Student: The target is a bacterial PH domain-containing protein: MHITKVRARDVRRDKHADRVSGVLLLETESGQISLNVTAPAKEASDDALWLDALRQLRRLPEFRRDVTRITLAASALDGMCAEA

The starting antibody Fv, numbered sequentially along each chain, is: VH: QVQLQESGPGLVKPSETLSLTCTVSGGSINSGYYEWGWIRQPPGKGLEWIGSIYFGESTSYNPSLKSRVTISVDTSKNQFSLKMNSMTAADTAVYYCARLKLVLDPETKNVLGDLFDYWGQGTLVTVSS VL: QSALTQPPSVSGAPGQRVAISCTGSSANTGALEPVHWYQQLPRTAPKLLIYGGNNRPSGVPDRFSGSQSGTSASLVITGLQPEDEADYFCQSYDSSTGSNVFGTGTKVTVL

Predicted starting complex, target first:
Amino acid sequence: MHITKVRARDVRRDKHADRVSGVLLLETESGQISLNVTAPAKEASDDALWLDALRQLRRLPEFRRDVTRITLAASALDGMCAEA
Amino acid sequence: QVQLQESGPGLVKPSETLSLTCTVSGGSINSGYYEWGWIRQPPGKGLEWIGSIYFGESTSYNPSLKSRVTISVDTSKNQFSLKMNSMTAADTAVYYCARLKLVLDPETKNVLGDLFDYWGQGTLVTVSS
Amino acid sequence: QSALTQPPSVSGAPGQRVAISCTGSSANTGALEPVHWYQQLPRTAPKLLIYGGNNRPSGVPDRFSGSQSGTSASLVITGLQPEDEADYFCQSYDSSTGSNVFGTGTKVTVL
């Protein structure tokens, strides 16, 4: 799987649960994938949300044996949360 | 900094259930960022992964142990636990709890897989009549 | 059964170079998933030594290095020191079973 772009949307901070959640849209050579992601608010970064997405993908039967073969275009994560 | 500490009985009778708890300090077990796992080491032998749990929801178990192992989380106590049924002498080992981290190459962002970055001190469990 | 094979022991004199192999049999891909290495000093828990082939965590001396190609990985210790006498384990992921797997372990003896 080769991912060309990752965009985040509906990113929300839950102050009471100390968490950040959102939706990652993954642009791949075969189409778009949408994942609901979450991270601790204190550790919330683009990398933390992306790692949550990777953890979910590796648990799916169709992707389990290919987790280490997931590749990103050089700028795929750039501006992931940039939409205002 | 994260610290892990195993607790539970050091002696278990054959056919009984082992119950161990790992207490996590210096970080939240309910992070959704890490997995939490159990590994064992029979005296003088190698390491065997038992299983791990992600975010209190999803478990993964060693296939050879799956039928008799349960891992669970108590987020209110910041603890996770191991239950292993039908213990035999072959199950005598040091039991470790550990944190799993999914790592990326810092430059390429390629996935490098899971590793165990923090370990408890280990607790010896002897199975004896 | 072990998915990852290591020599049972290796030895060297102080200052020498020793190498520890870690060999897998990835039946479906012919390639080994990224390998991590742990040092276990006597009566202690394992400690991460090398990850993802050749990355060193902070605090690990540069005399420890790793490499990986195909179905095999290697840990190399140069300038062998008495404190390097320990058990060493490789670890990888078996994607066919969704399992974390450890190597059989290698005892390093400093002569």

All structures and binding effects here are computed predictions, not measurements.

What does F to L at position H:55 do?

Tutor: It is predicted to strengthen binding. In CDR-H2, H:F55 only grazes the target's R19 and T38, while leucine rests against T38, perhaps fitting that strand better. Salt bridges from H:K109 to D47 and H:D114 to R58 disappear, but this becomes the parent sequence.

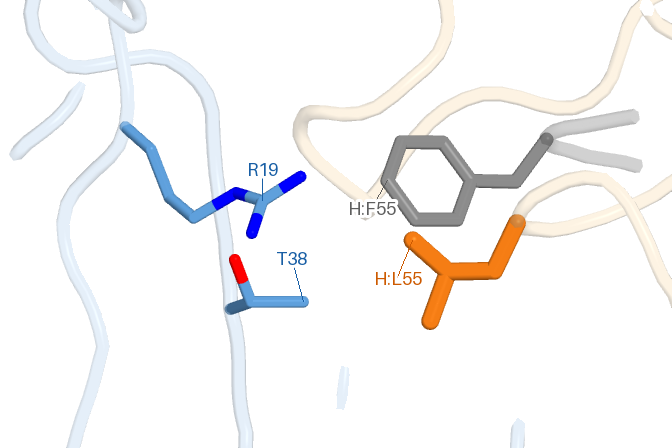
F to L at position H:55 near R19 and T38, with the old side chain gray, the new orange and target residues blue. In every panel, a dashed line is a polar contact in that particular model; the text goes by what most predictions agree on, which may be fewer bonds.

Student: And D to E at position H:114?

Tutor: This candidate scores below the parent sequence. The CDR-H3 aspartate forms a salt bridge with the target's R55, whereas glutamate merely brushes R58. The charge is unchanged, so length probably matters.

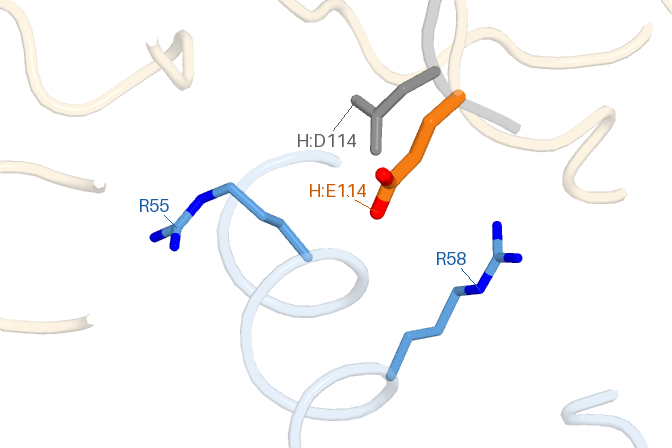
D to E at position H:114, with R55 and R58.

Student: What about S to G at position H:58?

Tutor: It underperforms in silico. Glycine lacks the hydroxyl that hydrogen-bonds to target R59, and salt bridges gained elsewhere apparently do not compensate.

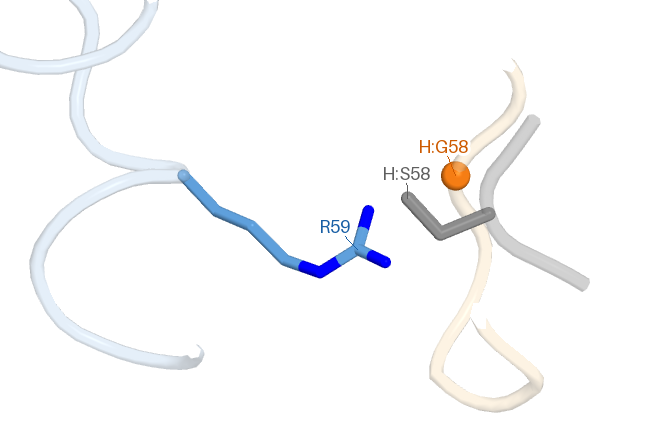
S to G at position H:58, with R59.

Student: S to K at position H:60?

Tutor: The substitution is predicted to weaken binding. Serine hydrogen-bonds to the target's R59, while lysine brings a positive charge near R58, probably causing repulsion. H:E35 also loses its salt bridge to R59.

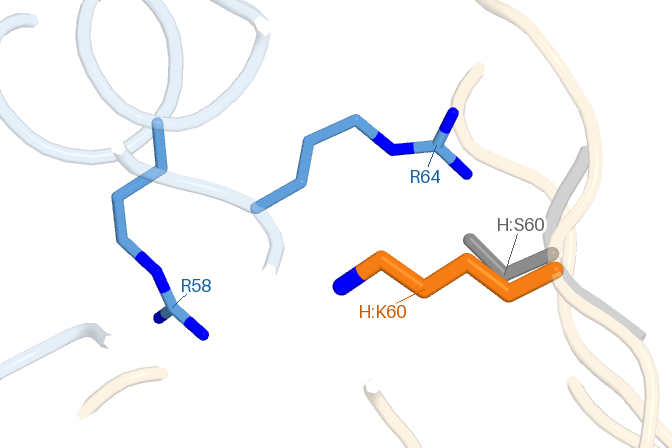
S to K at position H:60, with R58 and R64.

Student: How does E to L at position H:35 fare?

Tutor: It scores far below the parent sequence, with no reliable binding pose. This CDR-H1 glutamate pairs with both R55 and R59 on a target helix. Leucine cannot, so those salt bridges likely anchor the complex.

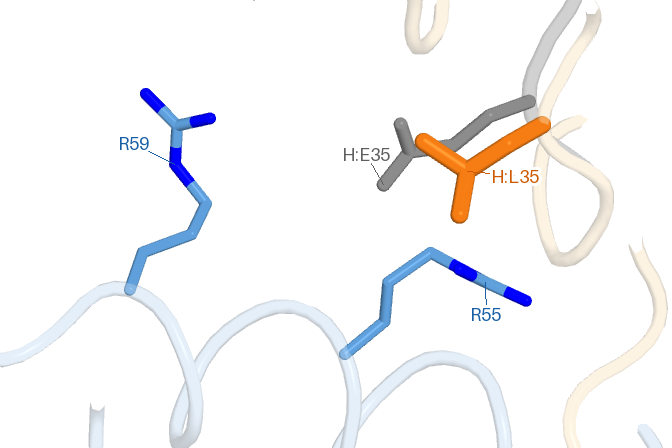
E to L at position H:35, with R55 and R59.

Student: T to E at position H:59?

Tutor: The candidate is predicted to bind more weakly. Both residues only skim the target's R59, so the new acid gains no salt bridge. The contacts do not explain the drop.

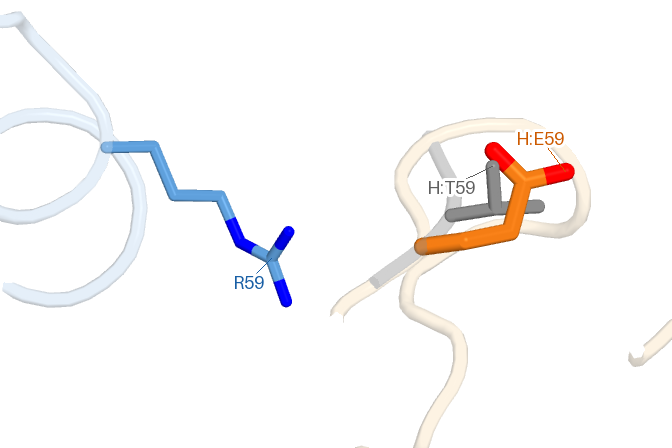
T to E at position H:59, with R59.

Student: What happens with Y to F at position H:33?

Tutor: It underperforms in silico. Tyrosine lies against the target's A39, P40 and L51, with backbone hydrogen bonds to D52 and R55. Phenylalanine packs against P40, A48 and L51 but loses those bonds, suggesting that removing the hydroxyl changes how the loop sits.

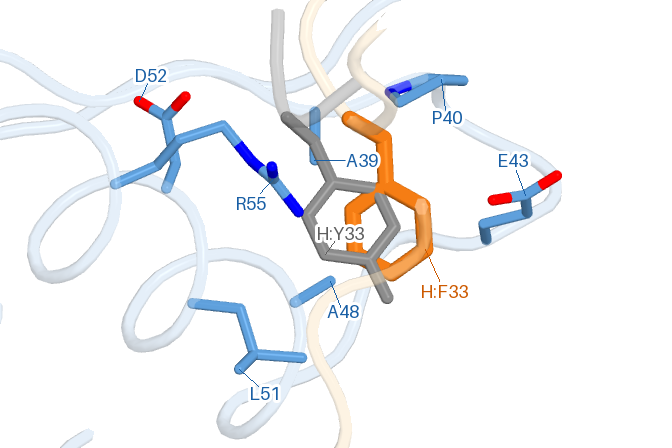
Y to F at position H:33, with P40, A48, L51, D52 and R55.

Student: And D to N at position H:114?

Tutor: It scores far below the parent sequence, and no dependable pose emerges. Asparagine is similar in size but cannot form the salt bridge to target R55. Together with the glutamate result, this suggests that both charge and reach matter.

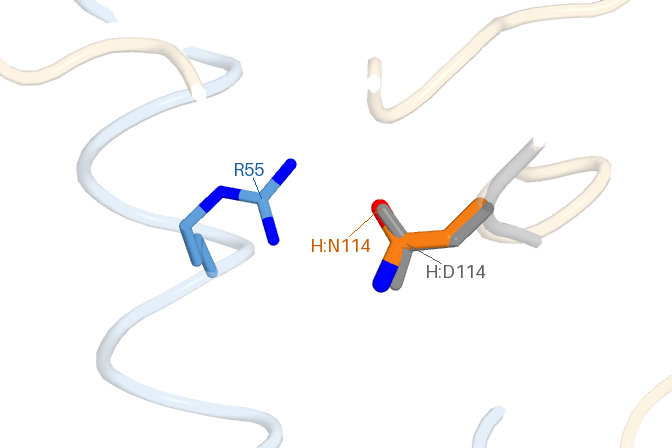
D to N at position H:114, laid onto the parent sequence's pose beside R55.

Student: G to R at position H:32?

Tutor: It scores about level, so the parent sequence stays. Glycine has only faint contacts, while arginine forms a salt bridge with the target's D52. The pose shifts, however, and losses such as H:Y33 leaving L51 may cancel the gain.

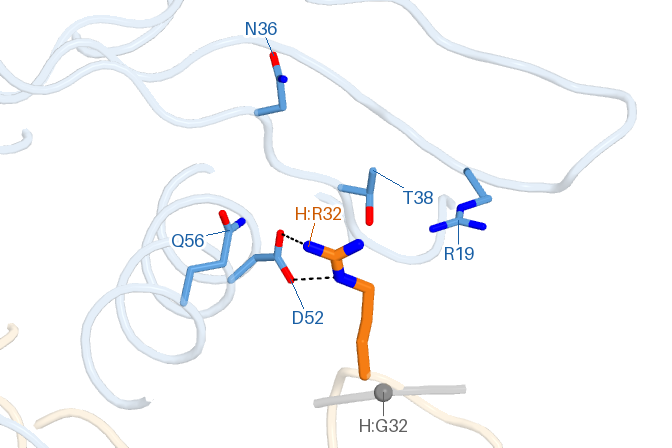
G to R at position H:32, with R19, T38 and D52.

Student: What about L to F at position H:102?

Tutor: This is predicted to weaken binding. The CDR-H3 leucine sits against target L51, L54 and R55. Phenylalanine trades L51 for R58, and H:S58 loses its hydrogen bond to R59, so the ring may fit less well.

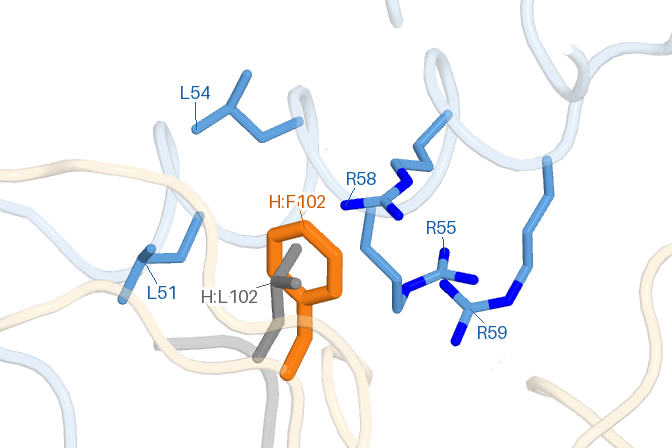
L to F at position H:102, with L51, L54, R55 and R58.

Student: L to V at position H:55?

Tutor: Valine underperforms in silico. The packing against target T38 goes, nothing stable replaces it, and the pose moves. Valine may be too short, where phenylalanine may be too bulky.

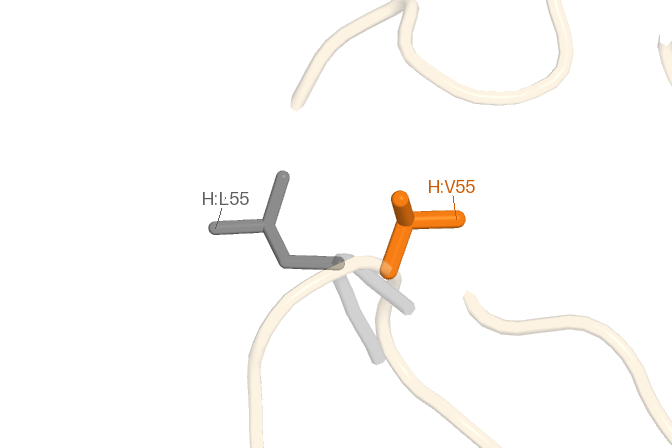
L to V at position H:55, with no target residue close enough to draw.

Student: And S to E at position H:58?

Tutor: It scores below the parent sequence. A salt bridge replaces the hydrogen bond to target R59, but H:N30, H:S31 and H:Y33 lose contacts with R19, P40 and D52, respectively. The new pairing may come at the expense of CDR-H1.

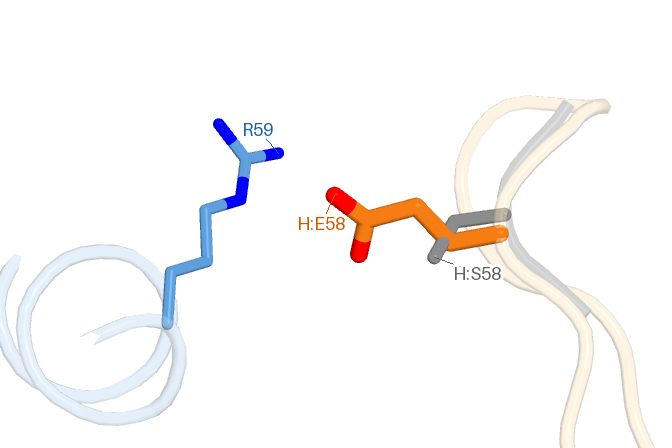
S to E at position H:58, with R59.

Student: What about combining S to Y at position H:28, S to R at position H:58 and N to V at position L:28?

Tutor: Predicted binding is essentially unchanged, and the parent sequence stays. H:Y28 gains packing against the target's A17 and D18. H:R58 gives up serine's hydrogen bond and leans on R59 despite their like charges. Position L:28 makes no lasting contact either way. Gains and costs may offset each other.

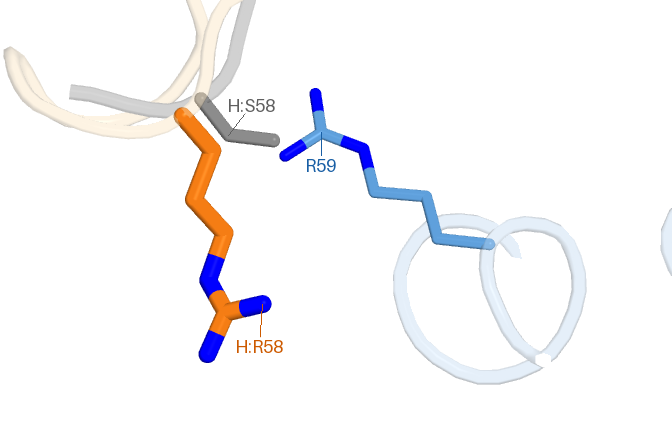
S to R at position H:58, with R59.

Student: S to N at position H:60, Y to F at position L:93 and S to L at position L:95?

Tutor: This candidate outperforms in silico and becomes the parent sequence. The pose shifts, and H:N60 packs against target R59 instead of hydrogen-bonding to it. In CDR-L3, previously at the fringe, L:F93 and L:L95 both settle against R58, and the L:L95 backbone bonds to R64. Arginine's carbon chain can suit nonpolar partners, but no single substitution can be credited.

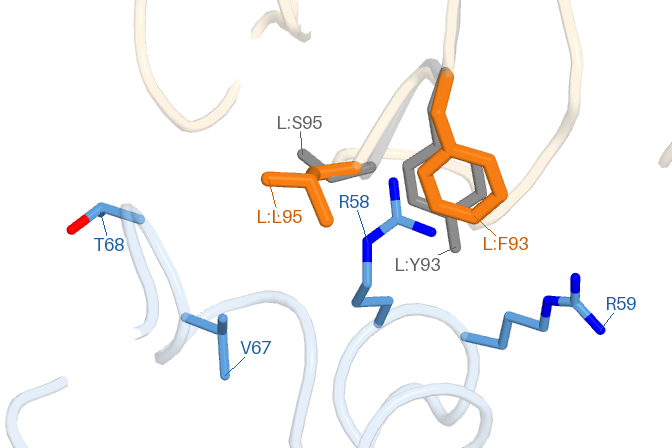
S to L at position L:95 and Y to F at position L:93, with R58, R59, V67 and T68.

Student: How about L to G at position L:32?

Tutor: It is predicted to bind more tightly and is carried forward. The CDR-L1 leucine has no stable contact, whereas glycine's backbone hydrogen-bonds to the target's R69. H:V111 and L:E33 also engage R69, so glycine's small size or flexibility may let that target loop approach.

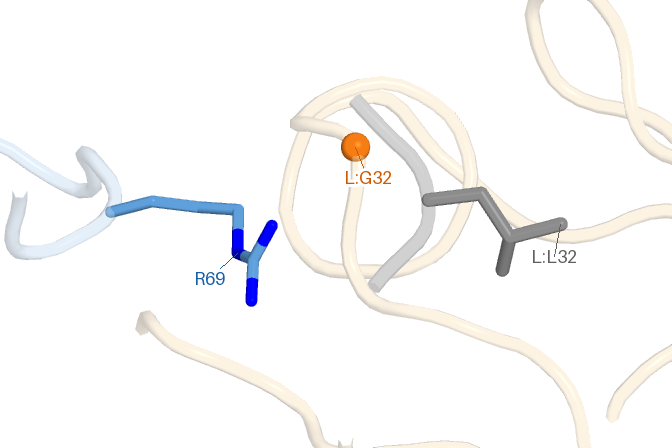
L to G at position L:32, with R69.

Student: L to Y at position H:102?

Tutor: Tyrosine scores above the parent sequence and is kept. It gives up target L54 but retains L51 and adds a hydrogen bond to R59. The hydroxyl may explain its advantage over phenylalanine, although that substitution is made in a different parent sequence.

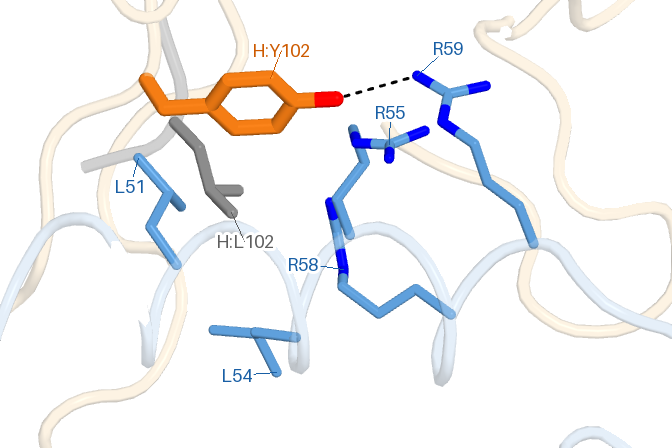
L to Y at position H:102, with L51, L54 and R59.

Student: G to A at position H:32, N to D at position H:110 and G to A at position L:98?

Tutor: Together they are predicted to weaken binding. H:A32 gains packing on the target's P40 and A48 and backbone bonds to E43 and R55, while L:A98 packs against R59 and R64. But H:D110 loses asparagine's hydrogen bonds to R69 and the I70 backbone, and H:Y102 loses its bond to R59. These losses may dominate, though the cause is not isolated.

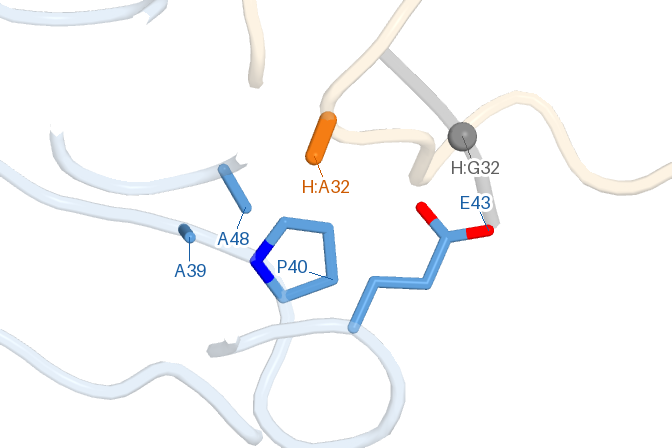
G to A at position H:32, with A39, P40, E43 and A48.

Student: And N to D at position H:30, G to A at position H:32 and K to R at position H:109?

Tutor: This combination outperforms in silico and is adopted. H:D30 forms a salt bridge with target R19, where asparagine only grazes P40. H:A32 again bonds through its backbone to E43 and R55. H:R109 keeps lysine's contacts with W50 and L77 and adds a salt bridge to D47. The new charge pairs plausibly help, but individual contributions are unknown.

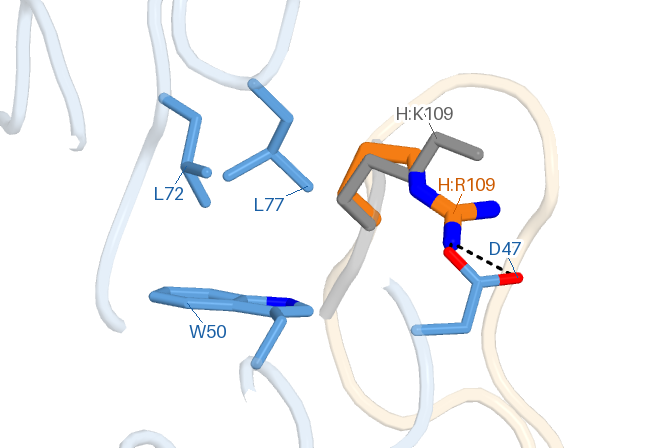
K to R at position H:109, with D47, W50 and L77.

Student: Which design is best overall?

Tutor: That last candidate, which scores far above the start and has a confidently predicted interface: VH: QVQLQESGPGLVKPSETLSLTCTVSGGSIDSAYYEWGWIRQPPGKGLEWIGSIYLGESTNYNPSLKSRVTISVDTSKNQFSLKMNSMTAADTAVYYCARLKYVLDPETRNVLGDLFDYWGQGTLVTVSS VL: QSALTQPPSVSGAPGQRVAISCTGSSANTGAGEPVHWYQQLPRTAPKLLIYGGNNRPSGVPDRFSGSQSGTSASLVITGLQPEDEADYFCQSFDLSTGSNVFGTGTKVTVL

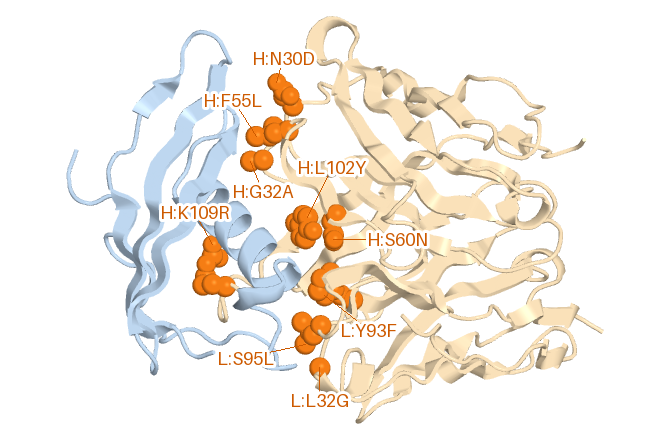
The final complex, with the target pale blue, the binder pale orange and side chains that differ from the start as orange spheres.

Student: What does this target want from a binder?

Tutor: The predictions favor acids facing its helical arginines: H:E35 for R55 and R59, and the short H:D114, which ends up paired with R58. They favor leucine at H:55 against T38, tyrosines at H:33 and H:102 against L51, and glycine at L:32 beside R69.

Less certainly, since these arrive in groups, they favor nonpolar L:F93 and L:L95 against R58 and the V67 to R69 loop, and H:D30 and H:R109 opposite R19 and D47.

They disfavor neutralizing H:35 or H:114, lengthening H:114, shortening H:55 and placing lysine at H:60. Extra acids are not automatically useful: glutamate at H:58 or H:59 is predicted to weaken binding even beside an arginine.